# A helical minibinder against a Paraburkholderia acetyltransferase

The starting design is a 69-residue minibinder with three helices, two of which lie against the target, a GCN5-related N-acetyltransferase from Paraburkholderia. Every structure and binding outcome described here is a computational prediction, and none comes from an assay.

Target sequence: MRVSVGCEDPCTQDAQLLLDECAATLALYSGDGGQSRFRLEEVCSARGAFVVARTRQGAPLGCGAFRRFDYGVAELMRIYCRRESGGAGQAILDMLETEAMTAGYRTLIAQTNDLNRRALAFFERHGFEQIEPVGASMHRANVLCFARDIAAQRDGDPAASKHADTDPAGRGESR

Starting design: MDKEEIRRIIIRILVRKAEEDGLDYSVEQRIKRILLRVLDFNELDDVTEKTLERMVENLVEYFKKKMKR

The predicted pose of the binder on its target:
Amino acid sequence: MRVSVGCEDPCTQDAQLLLDECAATLALYSGDGGQSRFRLEEVCSARGAFVVARTRQGAPLGCGAFRRFDYGVAELMRIYCRRESGGAGQAILDMLETEAMTAGYRTLIAQTNDLNRRALAFFERHGFEQIEPVGASMHRANVLCFARDIAAQRDGDPAASKHADTDPAGRGESR
Amino acid sequence: MDKEEIRRIIIRILVRKAEEDGLDYSVEQRIKRILLRVLDFNELDDVTEKTLERMVENLVEYFKKKMKR
Repeated sequence: MRVSVGCEDPCTQDAQLLLDECAATLALYSGDGGQSRFRLEEVCSARGAFVVARTRQGAPLGCGAFRRFDYGVAELMRIYCRRESGGAGQAILDMLETEAMTAGYRTLIAQTNDLNRRALAFFERHGFEQIEPVGASMHRANVLCFARDIAAQRDGDPAASKHADTDPAGRGESR
Repeated sequence: MDKEEIRRIIIRILVRKAEEDGLDYSVEQRIKRILLRVLDFNELDDVTEKTLERMVENLVEYFKKKMKR
């Protein structure tokens, strides 16, 4: 199955259903502060992005977003896929990376609940490395933070981007 | 606990919470559909009834906040 990913308005019906499903996956964890920190205006701004993955027929499969976290740093949020197989998570991350690079970001970060094993495996698999807690997560014992450098992507590469875990507050954000 | 048991517990908790909070029936059904869909896509390991109660409570609060705008 071919998956396509594009930037979309997060206020559409499809996007809101995907975001509601993502919120439900996060509700299992006690990351209520992280759940309440998602603000549509930040991802709708020129400094953020929201993407949706779809089948060739247009059926929504998942979503992802980023917001500006700091100078040159974008934070991945709300990465969610309805089905685990089929490569939608990789495609969403690839599109978000492309959008972040185009917008001038040099680093992607993510935060995830330490019990969200799918999110941890996802970011580790995609070349993210664990970093010291950042921002508000410095006050939360159950949150792990991850980063990946995107400005150093060079031809002939080091394919250094093989491992990552992330997400800011839950499993749904990991895919 | 297996998936079918988890579904029954979650539905019971949601119905109780909806009555306590006075949720409109259409909102309750919307939350139910979302919860059931997410359970179909995910494995929930090491959950207890208290953990599931927290999950339902968090999601109900999410929808209340979203509907206030």

Binder helices 2 and 3 flank a target helix that includes Q16 through S30. The binder's I34, V38, M55 and L59 cover a stretch of it from D20 to L28, including the small side chains of A24 and A27. Target D20 forms salt bridges with binder R30 and K66 and a hydrogen bond with Y62, while target E21 pairs with binder R37. The end of helix 2 and the following loop reach toward the target's R82, R118 and R171.

Each design is compared with the parent sequence, meaning the best one found up to that point.

## The end of helix 2 and its loop

The first design combines E19->K, F41->Q and L44->R. Binder E19, on helix 1, has no persistent target contact; F41 ends helix 2 against target R82; and L44, in the loop, grazes target L28 and R171. The combination is expected to enhance affinity and becomes the parent sequence.

K19 remains away from the target. Q41 keeps the R82 contact, extends it to R83, and hydrogen-bonds to target Y80 and the R83 backbone. R44 hydrogen-bonds to the backbone of target L28 and rests on Y29. Nearby, binder D40 gains a salt bridge with R83 and N42 settles against L28, although N58 loses its bond to the target's A27 backbone. Polar side chains plausibly suit this edge because they can bond as well as pack, but no single substitution can be credited.

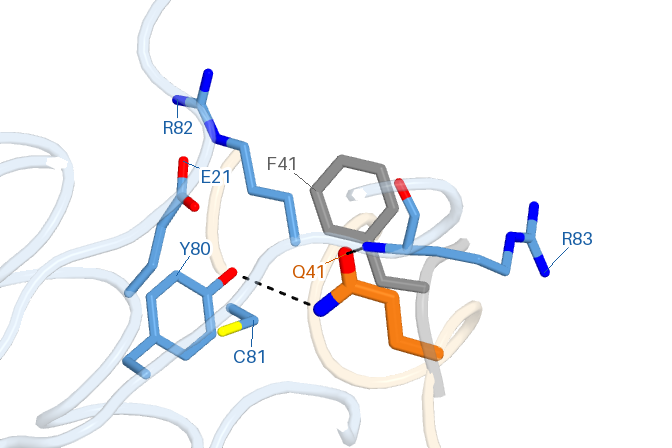
F41->Q beside target Y80, R82 and R83, with the old side chain in gray, the new one in orange and target residues in blue. Dashes in these pictures mark polar contacts in a single prediction; only those that persist from model to model count as bonds in the text.

Next come D40->Y, L59->P and K66->E. Binder D40 pairs with target R83, L59 on helix 3 covers target A23 and A24, and K66 bonds to target Q16 and D20. Together they are expected to reduce affinity sharply, and the parent stays. No reliable bound arrangement emerges, so new contacts cannot be described. Each change is suspect: tyrosine removes a charge pair, proline disrupts helices, and glutamate would face the negative D20.

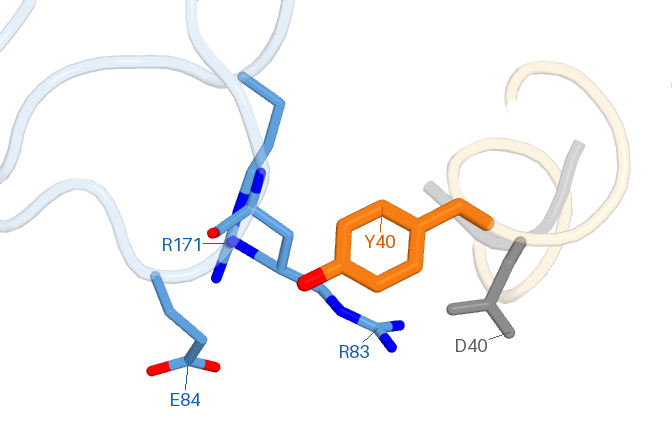
D40->Y near target R83, E84 and R171, with the variant laid onto the earlier design's pose.

E43->D shortens a binder loop residue that only brushes target R118. Predicted affinity is essentially unchanged, and E43 is retained. The aspartate does form a salt bridge with R118, but an exposed ion pair may gain little over leaving both charges in water.

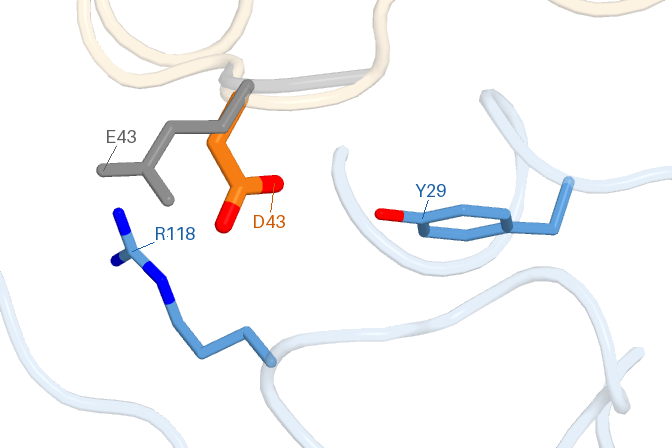
E43->D with target Y29 and R118.

## Along the target's helix

V38->L alters the helix 2 residue that sits on target E21, A24 and T25. A large reduction in affinity is expected, so valine stays. Leucine still reaches A24 and T25 but loses E21, and the binder also gives up the Q41 bond to target Y80 and the N42 contact with L28. Leucine branches one carbon farther from the backbone than valine, a shape that probably fits poorly here and unsettles the end of the helix.

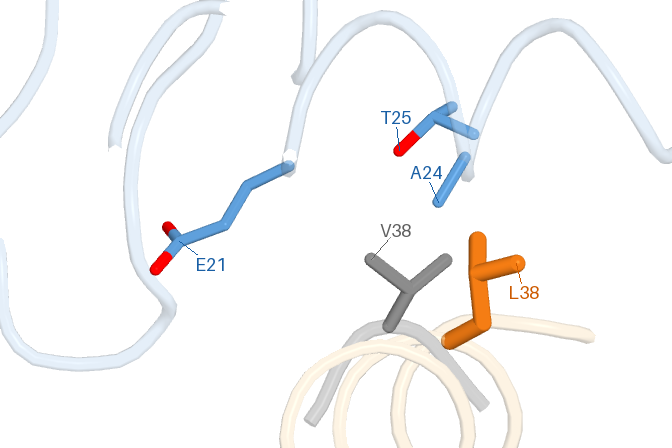
V38->L against target E21, A24 and T25.

The next design carries R30->S, Q41->E and M55->F. Binder R30 forms a salt bridge with target D20, Q41 engages Y80, R82 and R83, and M55 on helix 3 spans A24, A27 and L28. This set is expected to reduce affinity and is dropped.

S30 makes no lasting contact. E41 preserves the bonds to Y80 and R83 and adds a backbone bond to target R118, but leaves R82. F55 no longer reaches A24, and binder V38 slips off E21. Either the missing salt bridge or the thinner packing could account for the loss.

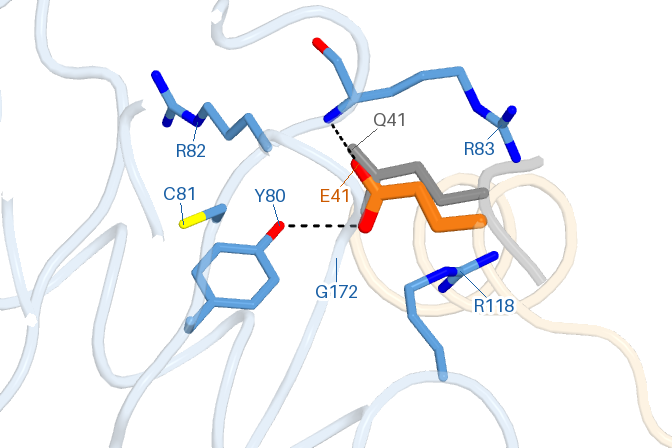
Q41->E among target Y80, C81, R82, R83 and R118.

## The face of helix 3

L59->F replaces the binder leucine lying over target A23 and A24. The substitution is expected to enhance affinity, and the parent sequence now includes it. The ring covers both alanines and extends to target D20. Binder K66 also packs against D20 and bonds to the Q16 backbone, while L39 meets target L28. Alanines leave a shallow surface that a flat ring may cover well, at least with these neighbors.

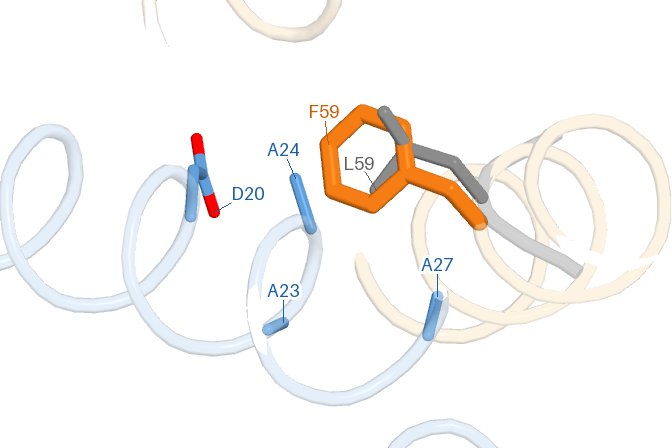
L59->F over target D20, A23, A24 and A27.

One residue earlier, N58->G removes a side chain that now hydrogen-bonds to the backbone of target G31; the backbone of N58 also bonds to target Q35. Here the expectation is enhanced affinity, so G58 is carried forward.

Glycine makes only glancing contact with target A27 and the G31–G33 loop. Binder Y62 now packs against G33, while K66 loses its bond to the Q16 backbone. Glycine usually costs helix stability, so the likely compensation is room for the target loop to approach helix 3.

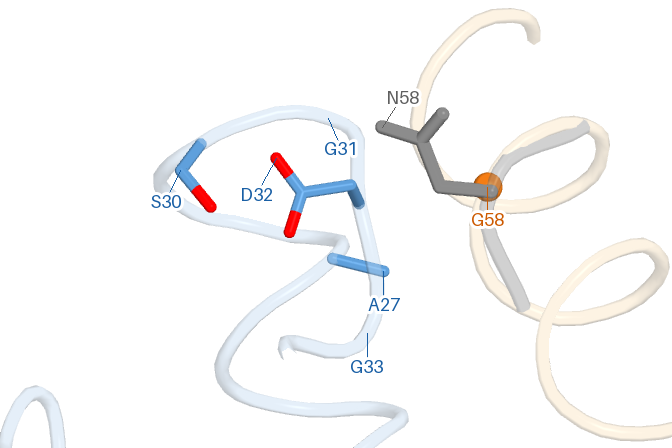
N58->G beside target A27, S30, G31, D32 and G33.

M55->F is now tested alone, on the methionine spanning target A24, A27 and L28. No appreciable change in affinity is expected, and the parent keeps M55. Phenylalanine covers the same residues. Binder N42 gains a bond to target Y29, while the L39 contact with L28 and a salt bridge between binder E43 and target R118 disappear. Either hydrophobic side chain seems adequate, suggesting that F55 alone does not explain the earlier loss with S30 and E41.

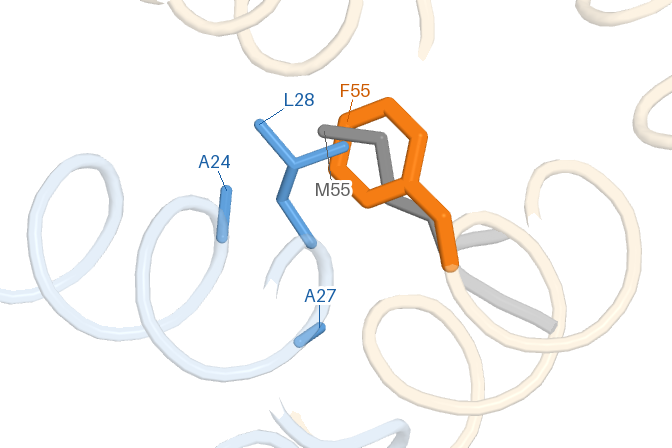
M55->F against target A24, A27 and L28.

F59->W enlarges the binder ring that rests on target D20, A23 and A24. It is expected to reduce affinity substantially and is not kept. Tryptophan touches the same residues, but binder M55 comes off A24, L39 off L28, and E43 loses its salt bridge with R118. The indole is probably too bulky for this shallow site and disturbs the packing around it.

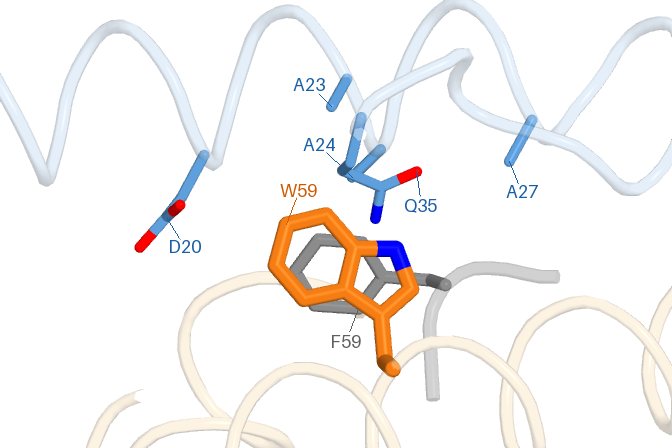
F59->W with target D20, A23, A24, A27 and Q35.

## Side chains on both contact helices

I34->V, Q41->P and M67->L come together. Binder I34 lies on target L17, D20 and E21, Q41 bonds to Y80 and the R83 backbone, and M67 on helix 3 is clear of the target. Reduced affinity is expected, leaving the parent in place.

V34 falls short of L17, P41 loses contact with the target, and L67 remains clear of it. Binder N42 and R44 also release target L28 and Y29, despite new contacts from D40 to R83 and from R54 to the L28 backbone. Proline cannot donate glutamine's hydrogen bonds and may distort the loop, though the smaller residue at 34 could contribute too.

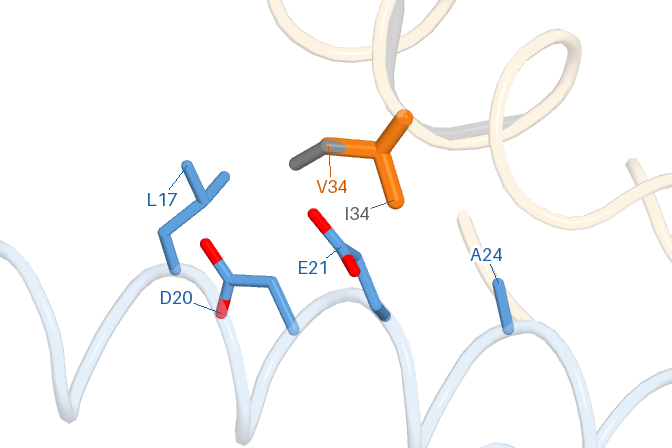
I34->V near target L17, D20, E21 and A24.

V38->I adds a carbon to the binder valine on target E21, A24 and T25. Affinity is expected to hold about level, and V38 remains. Isoleucine keeps those contacts and also reaches target Y80. It branches at the beta carbon, as valine does, so the contrast with its isomer leucine points to shape more than volume.

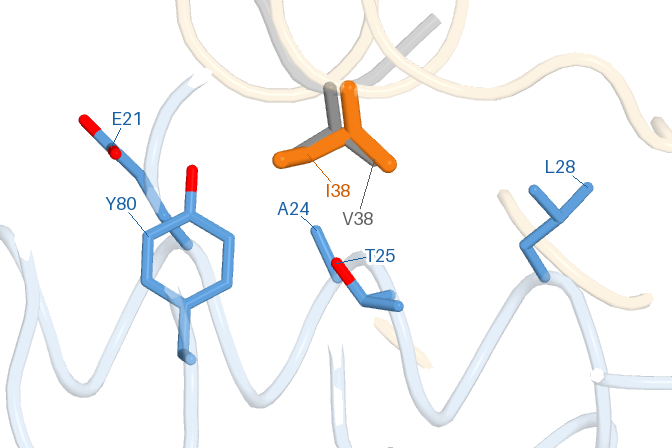
V38->I with target E21, A24, T25, L28 and Y80.

F59->L restores the original binder residue in place of the ring over target D20, A23 and A24. The computed affinity hardly moves, and the parent retains F59. Leucine covers the alanines and gives up D20. The contacts do not explain why this reversal costs so little when phenylalanine helped earlier. G58 has arrived since then, so the ring's advantage may depend on its neighbor.

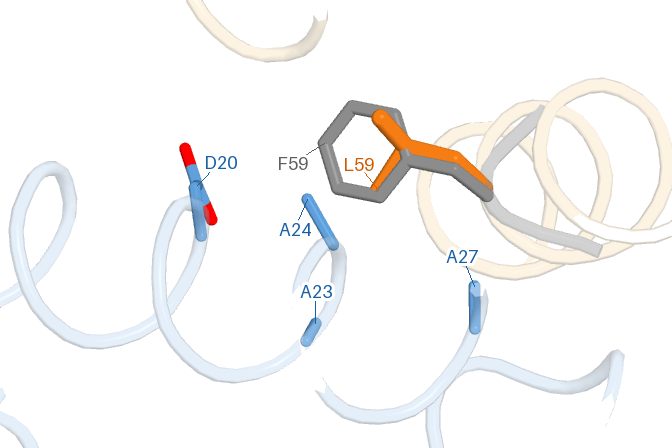
F59->L over target D20, A23, A24 and A27.

L35->M changes a helix 2 residue that just skims target A24. This design is expected to bind about as well as the parent and is not adopted. Methionine makes no sustained target contact, consistent with a position that contributes little directly.

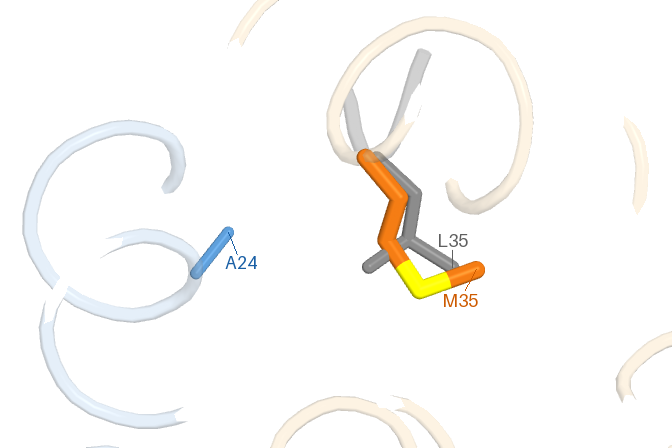
L35->M near target A24.

D40->E lengthens the binder acid paired with target R83. The expected effect on affinity is negligible, so D40 stays. Glutamate forms the same salt bridge, presumably because the flexible arginine accommodates either length.

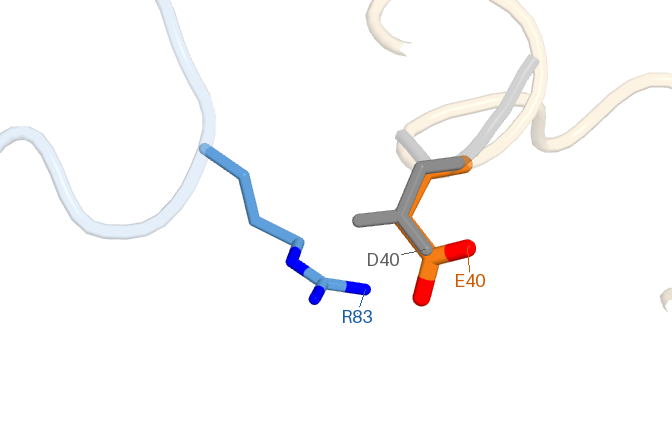
D40->E beside target R83.

Another design joins E43->N, M55->I and G58->S. Binder E43 packs and pairs with target R118, M55 covers A24, A27 and L28, and G58 lies close to A27 and the G31–G33 loop. These substitutions are expected to reduce affinity greatly, and none is carried forward.

N43 loses the target, I55 misses A24, and S58 only grazes G33 and Q35. Binder Y62 leaves G33, F59 leaves D20 and L39 leaves L28. New contacts from binder R37 to target E84 and from N42 to Y29 evidently do not compensate. Serine may crowd the target loop, but its effect cannot be separated from the lost charge at 43 or the altered shape at 55.

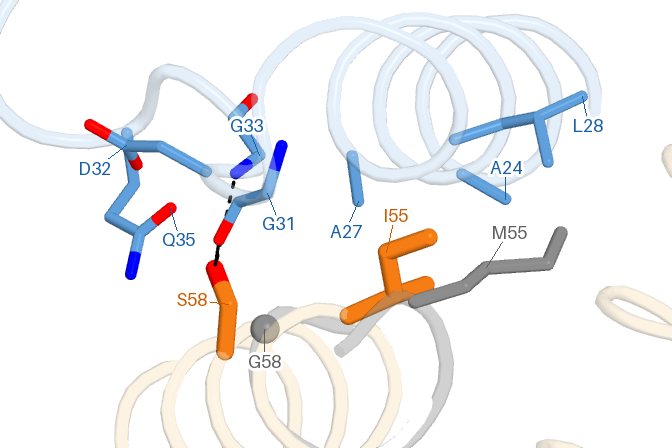
M55->I and G58->S facing target A24, A27, L28, the G31–G33 loop and Q35.

## The whole interface

The best design overall is the one obtained with N58->G, which also carries E19->K, F41->Q, L44->R and L59->F. It is expected to have much higher affinity than the starting design, and its interface is modelled with confidence.

Final design: MDKEEIRRIIIRILVRKAKEDGLDYSVEQRIKRILLRVLDQNERDDVTEKTLERMVEGFVEYFKKKMKR

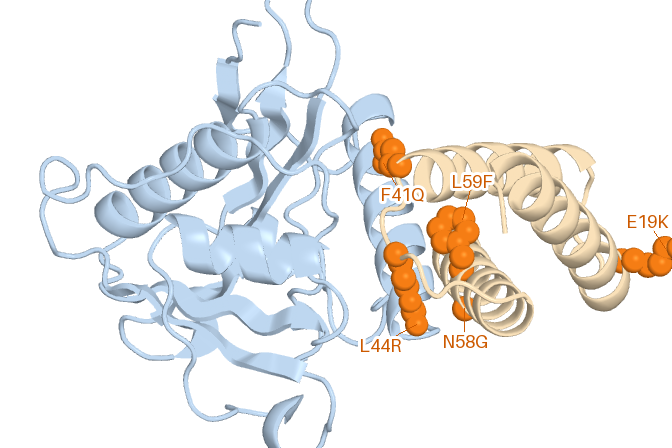
The final complex, with the target in pale blue, the binder in pale orange and side chains that differ from the start as orange spheres.

The predictions favor closely fitted hydrophobic side chains along the target's L17–L28 stretch: isoleucine at binder position 34, valine or isoleucine at 38, methionine or phenylalanine at 55, and phenylalanine or leucine at 59. Glycine is favored at 58, where the target's G31–G33 loop passes close by.

Around that core, the favored design keeps binder Y62 and K66 on target D20, and R37 on E21. It places a hydrogen-bonding glutamine at 41 beside target Y80 and R83, and arginine at 44 beside L28 and Y29, though these two enter only as part of a group. Either aspartate or glutamate serves at binder 40 and 43, facing target R83 and R118.

The clearest substitutions to avoid are leucine at 38 and tryptophan at 59. Prolines at 41 or 59, serine at 58, and removal or reversal of the binder's interface charges also accompany lower predicted affinity, although that evidence comes only from combined substitutions.